Substitutions in a minibinder designed against CheW

The target is the chemotaxis protein CheW from Fervidibacillus, or possibly one domain of it. CheW proteins couple bacterial chemoreceptors to the kinase CheA. The site is made up largely of beta strands, with neighbouring helices and loops, and mixes aliphatic side chains with charged and polar ones.

The target sequence is: MEKYAEQSDRLIDDKIIEFVLGEESFGIPVSNVREIIRPSNITPVPRSHPFIEGITEIRGEVLPVIHLAKALSVKHHPSEEERFIIGEFGDQRVSFHVDAVRQIVASENREQPDDLYGGKEAYVNEVMKTENTMILLLDYEKLLEEIRN

The starting design, a 65-residue minibinder, is: MSKKKKFKFILLPFGDDDGDEVSAIPEKPEGEDNEEPELMFFKSYKEAEKYLEEKGYEYEVYRRR

Here is the predicted structure of the unmutated complex.
């Protein structure tokens, strides 16, 4: 068997953008983020998936806006710090509506989630425990497959 | 007081228009938590880089349009 894994894959996932929904911290790999913007107008789409807040237009491209707080059954705290995180997963681009963007953290101390957190665990892939907080890492592919279906 | 580089920033496009606007996202420094990092926006990469360099902050341009 080969000597070691490719380090380029690990470097791509080495940095995580920390964002907030309510009082909970979540992470998204920087490699999956195109940009972070102030919330744009959202046009509701009748009969869309419950996790879709609507659509928005960014530089001529129409993207779904994902209500992550609703998808994860966590509280949403409206504020002027709200942002859209424009994510890209393969050829799919979406906007995640979040309560705030905090900072970039190194991807370290990843653990499997405990069974203590119902609801959220459906989409939580791993947990990063830091000195002062716990950052939940989401299975974005699973979340986006749910929304498509 | 010594000039410390408490934060490193990663620059990403700010997608609100077709210009050169940029988001500067702070990377939390290692060690003591002194203050909450602050996301900033600039009209251009040049302006962002100038500001960060004048403040003595490190930065990495992650994406450009």

All structures and outcomes here are computed rather than measured, with each effect judged by comparing predicted interfaces. Each variant is made from the baseline, meaning the best design so far, and substitutions always refer to the binder.

At the outset, the binder's first strand runs past target E35 to R38, while binder P26 and K28 form backbone hydrogen bonds with target I104. The binder's C-terminal end lies near target V30 to E35.

The first variant, E27V, is predicted to be neutral. This binder loop residue rests against target I104 as either glutamate or valine, so that contact does not seem to need a charge. Nearby contacts shift, with binder I10 trading target K15 for I12, but the baseline stays as it is.

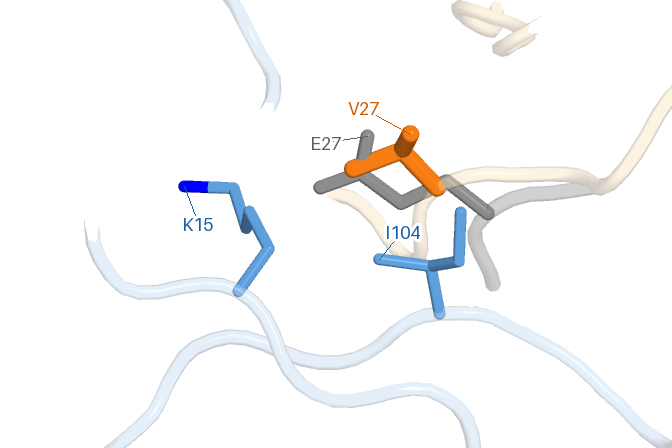
E27V with target K15 and I104, showing the old side chain in gray, the new one in orange and the target residues in blue. These views use one predicted model apiece and draw its polar contacts as dashes; some don't hold up in repeat predictions, and the text doesn't count them.

With L12K, predicted binding is weaker. The leucine, in the first strand, only grazes target I17, V33 and R34, yet with lysine the binder can no longer be placed with confidence. A positive charge is probably unwelcome beside these aliphatic side chains and an arginine. Leucine is retained.

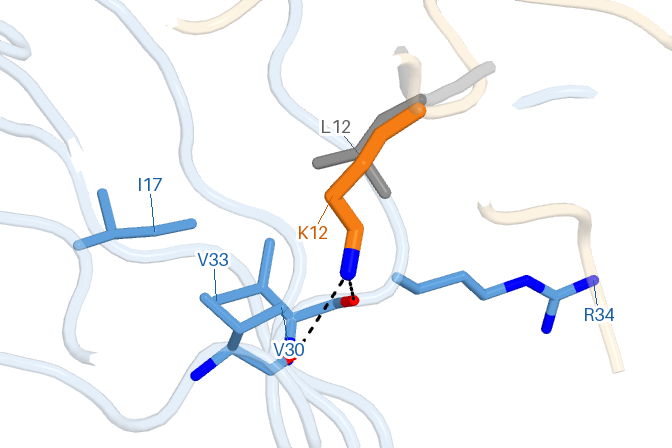
L12K with target I17, V30, V33 and R34.

S23V makes predicted binding much stronger and becomes the baseline. Serine in the second strand scarcely reaches target I36, whereas valine packs against it. Binder G15 also gains a backbone hydrogen bond with that isoleucine, although binder I25 loses touch with it and F41 eases away from target R83. Valine is nonpolar and favors strand geometry, so it plausibly covers the isoleucine while steadying the adjacent backbone pairing.

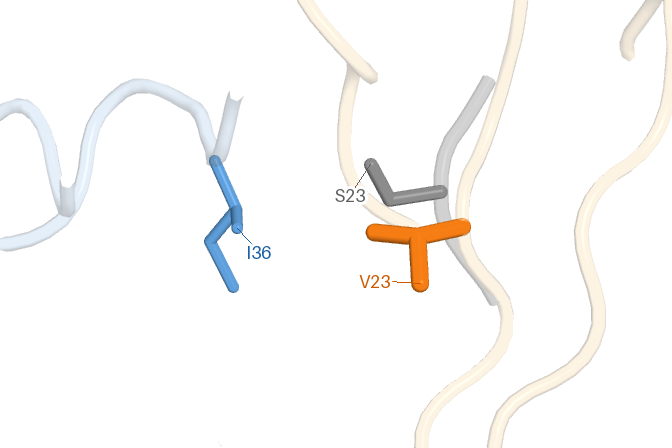
S23V beside target I36.

V23K, at the same position, is predicted to be strongly deleterious and is discarded. The valine's packing on target I36 gives way to a complex too uncertain to read contacts from. Taken together, serine, valine and lysine suggest that this spot suits a compact hydrophobic group, with a small polar one offering less and a long charged one fitting poorly.

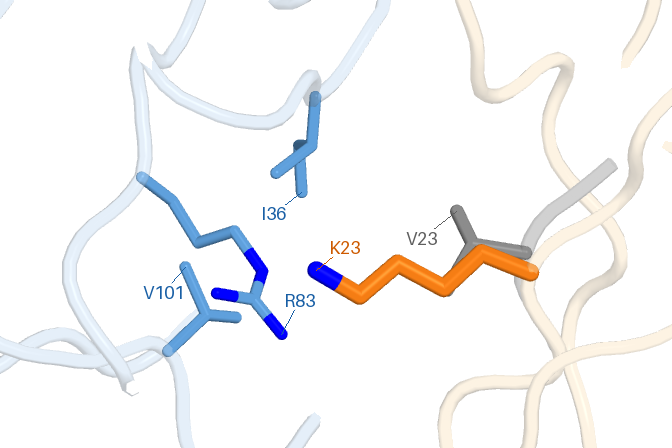
V23K with target I36, R83 and V101.

For E27D + F41M + E60D, predicted binding is much weaker, and the baseline stands. Binder E27 by now forms a salt bridge with target K15 as well as touching I104, and aspartate preserves both. Position 41 remains at the fringe of target R83, and position 60 has no stable partner before or after. The backbone bond from binder G15 to target I36 disappears, but the local contacts do not explain why or single out a substitution.

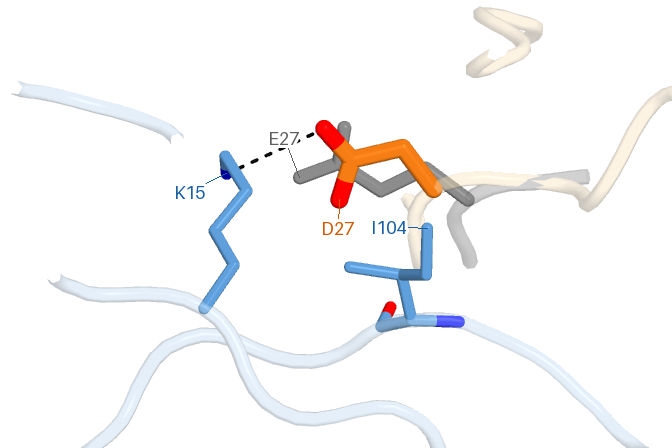
E27D with target K15 and I104.

L39D is predicted to be very harmful. The loop leucine lies against target V101 and R102, and aspartate exchanges that packing for a salt bridge with target R83. Further off, binder G15 and R63 lose their hydrogen bonds to the backbone of target I36 and V33, respectively. An ion pair seems a poor replacement for nonpolar cover here, so leucine stays.

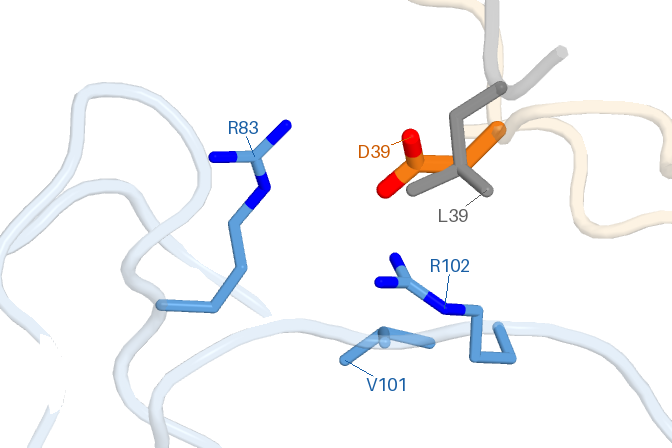
L39D among target R83, V101 and R102.

I10F + G31T + E60R leaves predicted binding about the same and is not carried forward. Phenylalanine keeps the isoleucine's contact with target I104 and adds K15. Threonine loses the glycine's faint contact with target E131, while arginine, replacing a glutamate with no steady partner, just reaches target D9 and I12. Position 10 appears to have room for a larger hydrophobic group, at least in this combination.

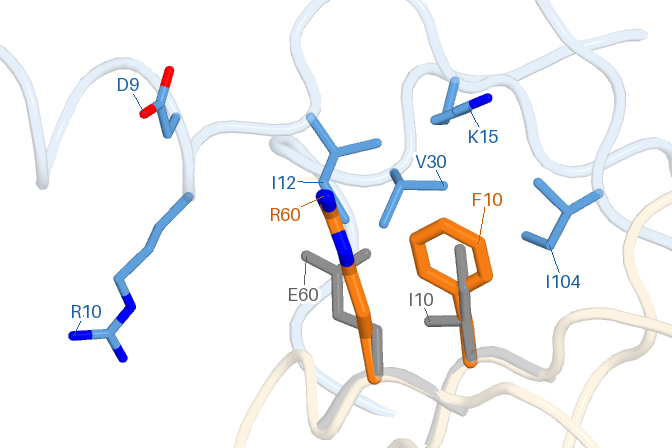
I10F and E60R with target D9, R10, I12, K15, V30 and I104.

E36R is predicted to be beneficial, and it joins S23V in the baseline. The glutamate in this binder loop has no lasting contact with the target, and the arginine only brushes target Q103, while binder K28 gains packing against target V105. Such modest changes do not fully explain the gain. Reversing the charge may help the loop settle along the target strand.

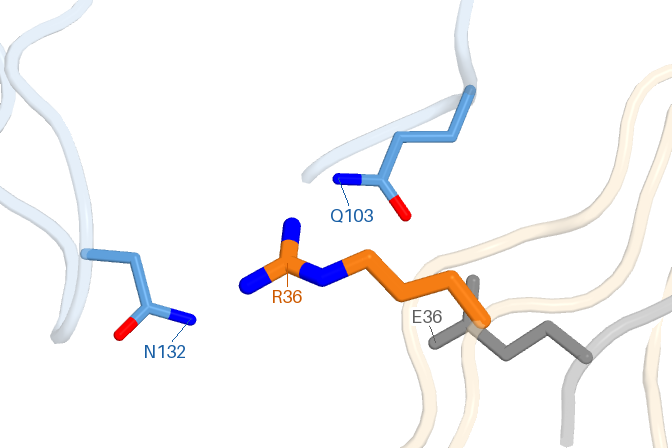
E36R near target Q103 and N132.

The variant E27W + E32R + R36S is predicted to be neutral, so the baseline is unchanged. Tryptophan gives up the salt bridge to target K15 but lies across K15, I104 and V105, as binder K28 loses its own contact with V105. Position 32 swaps a glancing contact with target E131 for one with Q103, and serine at 36 has no steady partner. Gains and losses may cancel, so this does not show that the arginine at 36 could be removed on its own.

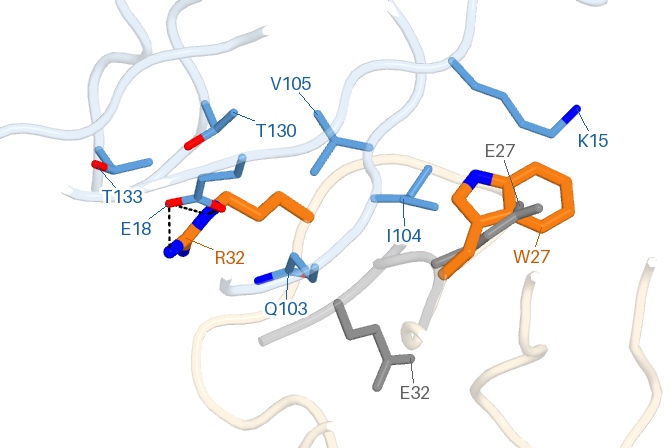
E27W and E32R with target residues including K15, Q103, I104 and V105.

R64K is predicted to be harmless, with no gain to carry forward. Neither side chain engages the target consistently, as fits a conservative change near the end of the chain.

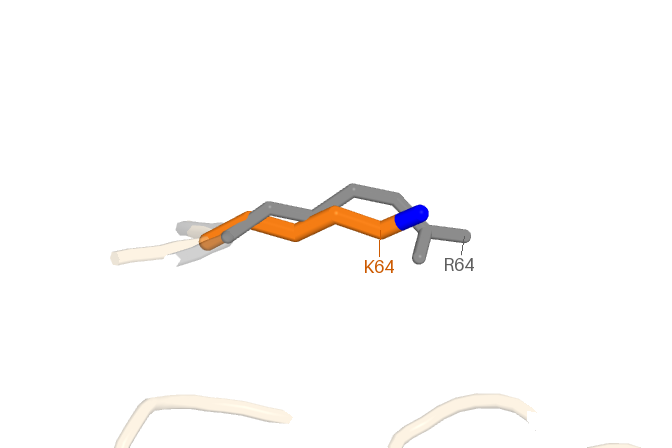
R64K, with no target residue close enough to be drawn.

With F41D, predicted binding is weaker. Phenylalanine in the third strand makes only marginal contact with target R83, whereas aspartate forms salt bridges with both R38 and R83 of the target. However, binder G15 loses its backbone bond to target I36, and binder L39 comes off target R102. As with L39D, pairing with arginine may pull the binder away from a better arrangement. Phenylalanine remains.

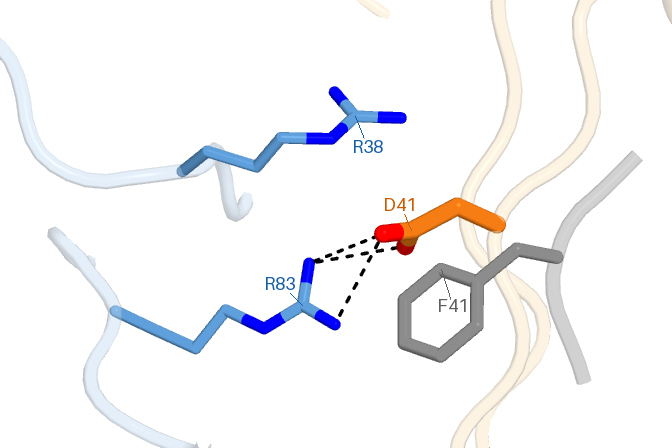
F41D with target R38 and R83.

R63W is predicted to be deleterious and is set aside. The binder's arginine lies against target R34, despite their like charges, and hydrogen bonds to the backbone of target V33. Tryptophan removes the repulsion, keeps the packing and reaches target Y4, but loses the hydrogen bond. Either that loss or the bulk of the ring could be responsible.

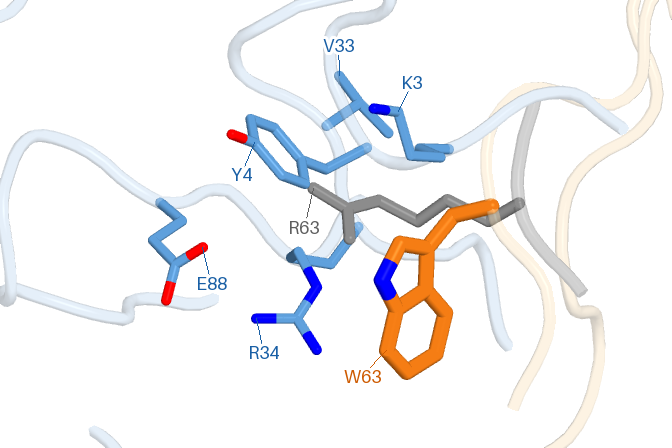
R63W with target K3, Y4, V33, R34 and E88.

R63L has little effect on predicted binding. Leucine also rests on target R34 and lacks the bond to V33, so losing that bond is unlikely to be the whole explanation for tryptophan. The size or shape of the ring is a better candidate. Elsewhere, binder L12 gains contact with target I36 and binder E21 loses a salt bridge to target R38. The baseline keeps arginine.

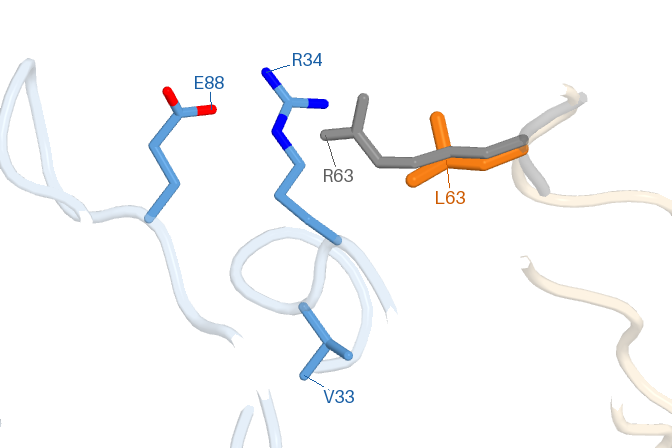
R63L with target V33, R34 and E88.

P13H + K28V + V61D is predicted to be strongly harmful and is dropped. Histidine preserves the proline's packing on target E35 and backbone bond to I36. Valine at 28 keeps the contact with target Q103 and the backbone bond to I104, but no longer reaches V105. Position 61 has no stable target contact in either form, though its neighbour Y62 loses a hydrogen bond to target S31. Aspartate is a poor strand former and might unsettle the fourth strand, but the three effects cannot be separated.

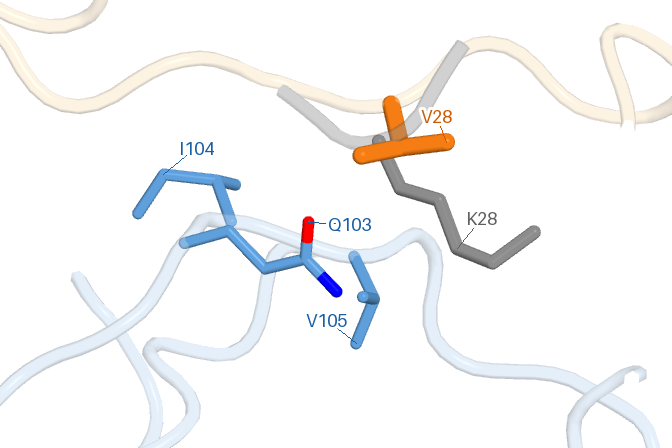
K28V alongside target Q103, I104 and V105.

Predicted binding is much weaker with I25A. Isoleucine in the second strand spans target Q103 and I104, while alanine reaches only I104, and binder R36 ends up near the like charge of target R102. The size of the loss suggests that hydrophobic bulk here fills important space against the target strand. Isoleucine is kept.

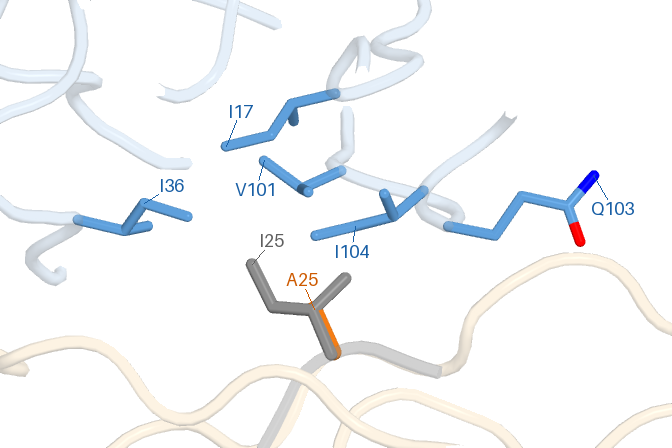
I25A with target I17, I36, V101, Q103 and I104.

E60Q is predicted to be neutral and is not adopted. In the current baseline, the glutamate touches target I12 and forms a salt bridge with K15. Glutamine stays on I12, packs against target S8 and hydrogen bonds to its backbone. Either the salt bridge contributes little or the new contacts make up for it.

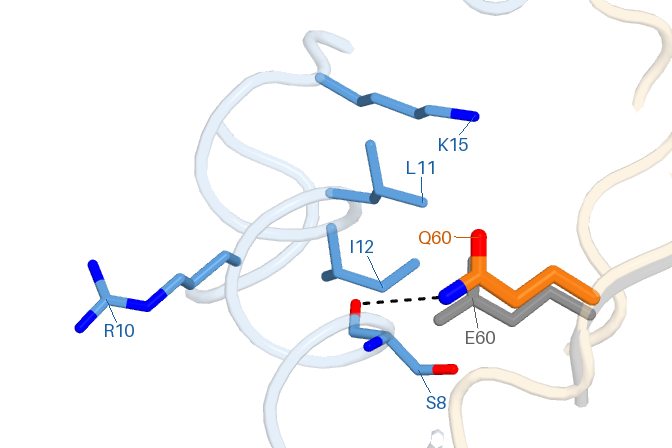
E60Q with target S8, R10, L11, I12 and K15.

F14Y + D20L + E27V is predicted to be helpful, and all three substitutions enter the baseline. Tyrosine keeps the ring's packing on target I36 and I37, gives up that on R38, and adds a hydrogen bond to target R83. Position 20 has no steady target contact before or after. Valine at 27 stays on target I104 but loses the glutamate's packing and salt bridge with K15, and binder E21 loses its bridge to target R38. The tyrosine hydroxyl is an attractive explanation, since E27V alone is neutral in the starting design, but leucine could also stabilize the second strand, and the credit belongs to the set.

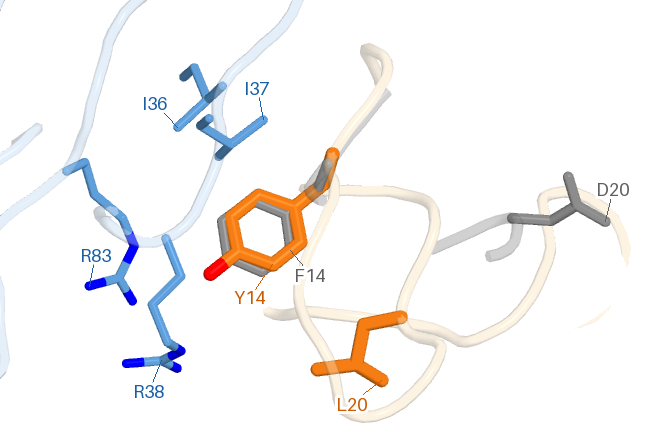
F14Y and D20L with target I36, I37, R38 and R83.

F41D, made on this new baseline, again gives weaker predicted binding and is rejected. The phenylalanine's slight contact with target R83 is once more replaced by salt bridges to R38 and R83. This time binder P13 loses its backbone bond to target I36, Y14 loses its bond to target R83, and binder E38 comes close to the like charge of target E81. Competition with tyrosine may add to the cost, but disturbed backbone pairing at target I36 is the loss common to both backgrounds.

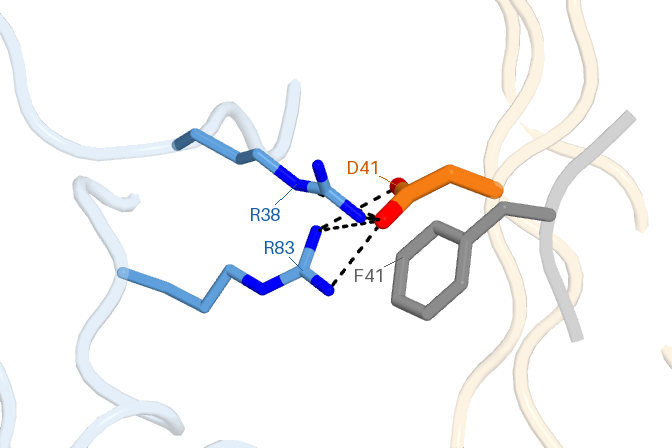
F41D in the Y14 background, with target R38 and R83.

The best design overall carries F14Y + D20L + S23V + E27V + E36R. Its predicted binding is much stronger than that of the start, and its interface is modelled with confidence.

Its sequence is: MSKKKKFKFILLPYGDDDGLEVVAIPVKPEGEDNERPELMFFKSYKEAEKYLEEKGYEYEVYRRR

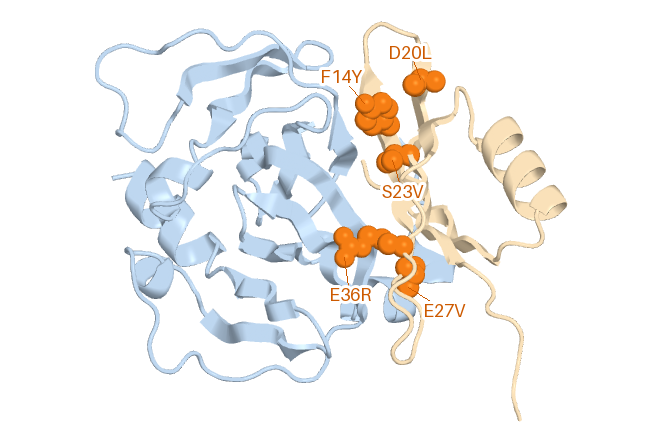
The whole final complex, with the target in pale blue, the binder in pale orange and the side chains that differ from the start as orange spheres.

The predictions favor a binder that pairs its backbone with two stretches of CheW and covers the adjoining side chains with nonpolar groups. Binder P13 and G15 bond to target I36, with G15 also bonding to R38, while binder P26 and K28 bond to target I104. Around this framework, the clearest preferences in the binder are a compact hydrophobic residue at 23 against target I36, a full-sized aliphatic one at 25 against Q103 and I104, and leucines at 12 and 39 against I36 and V101. The best design also has a hydrophobic residue at 10, a tyrosine at 14 that reaches target R83, and Y62 over target I12 and V30, though none of these is tested alone. Arginine is favored over glutamate at binder position 36, while positions 27, 60 and 64 tolerate some variety.

The predictions argue against lysine at binder positions 12 and 23, trimming 25 to alanine, and tryptophan at 63. They also disfavor aspartate at 39 or 41, where new salt bridges to the target's arginines come with lost backbone pairing at target I36 and weaker predicted binding.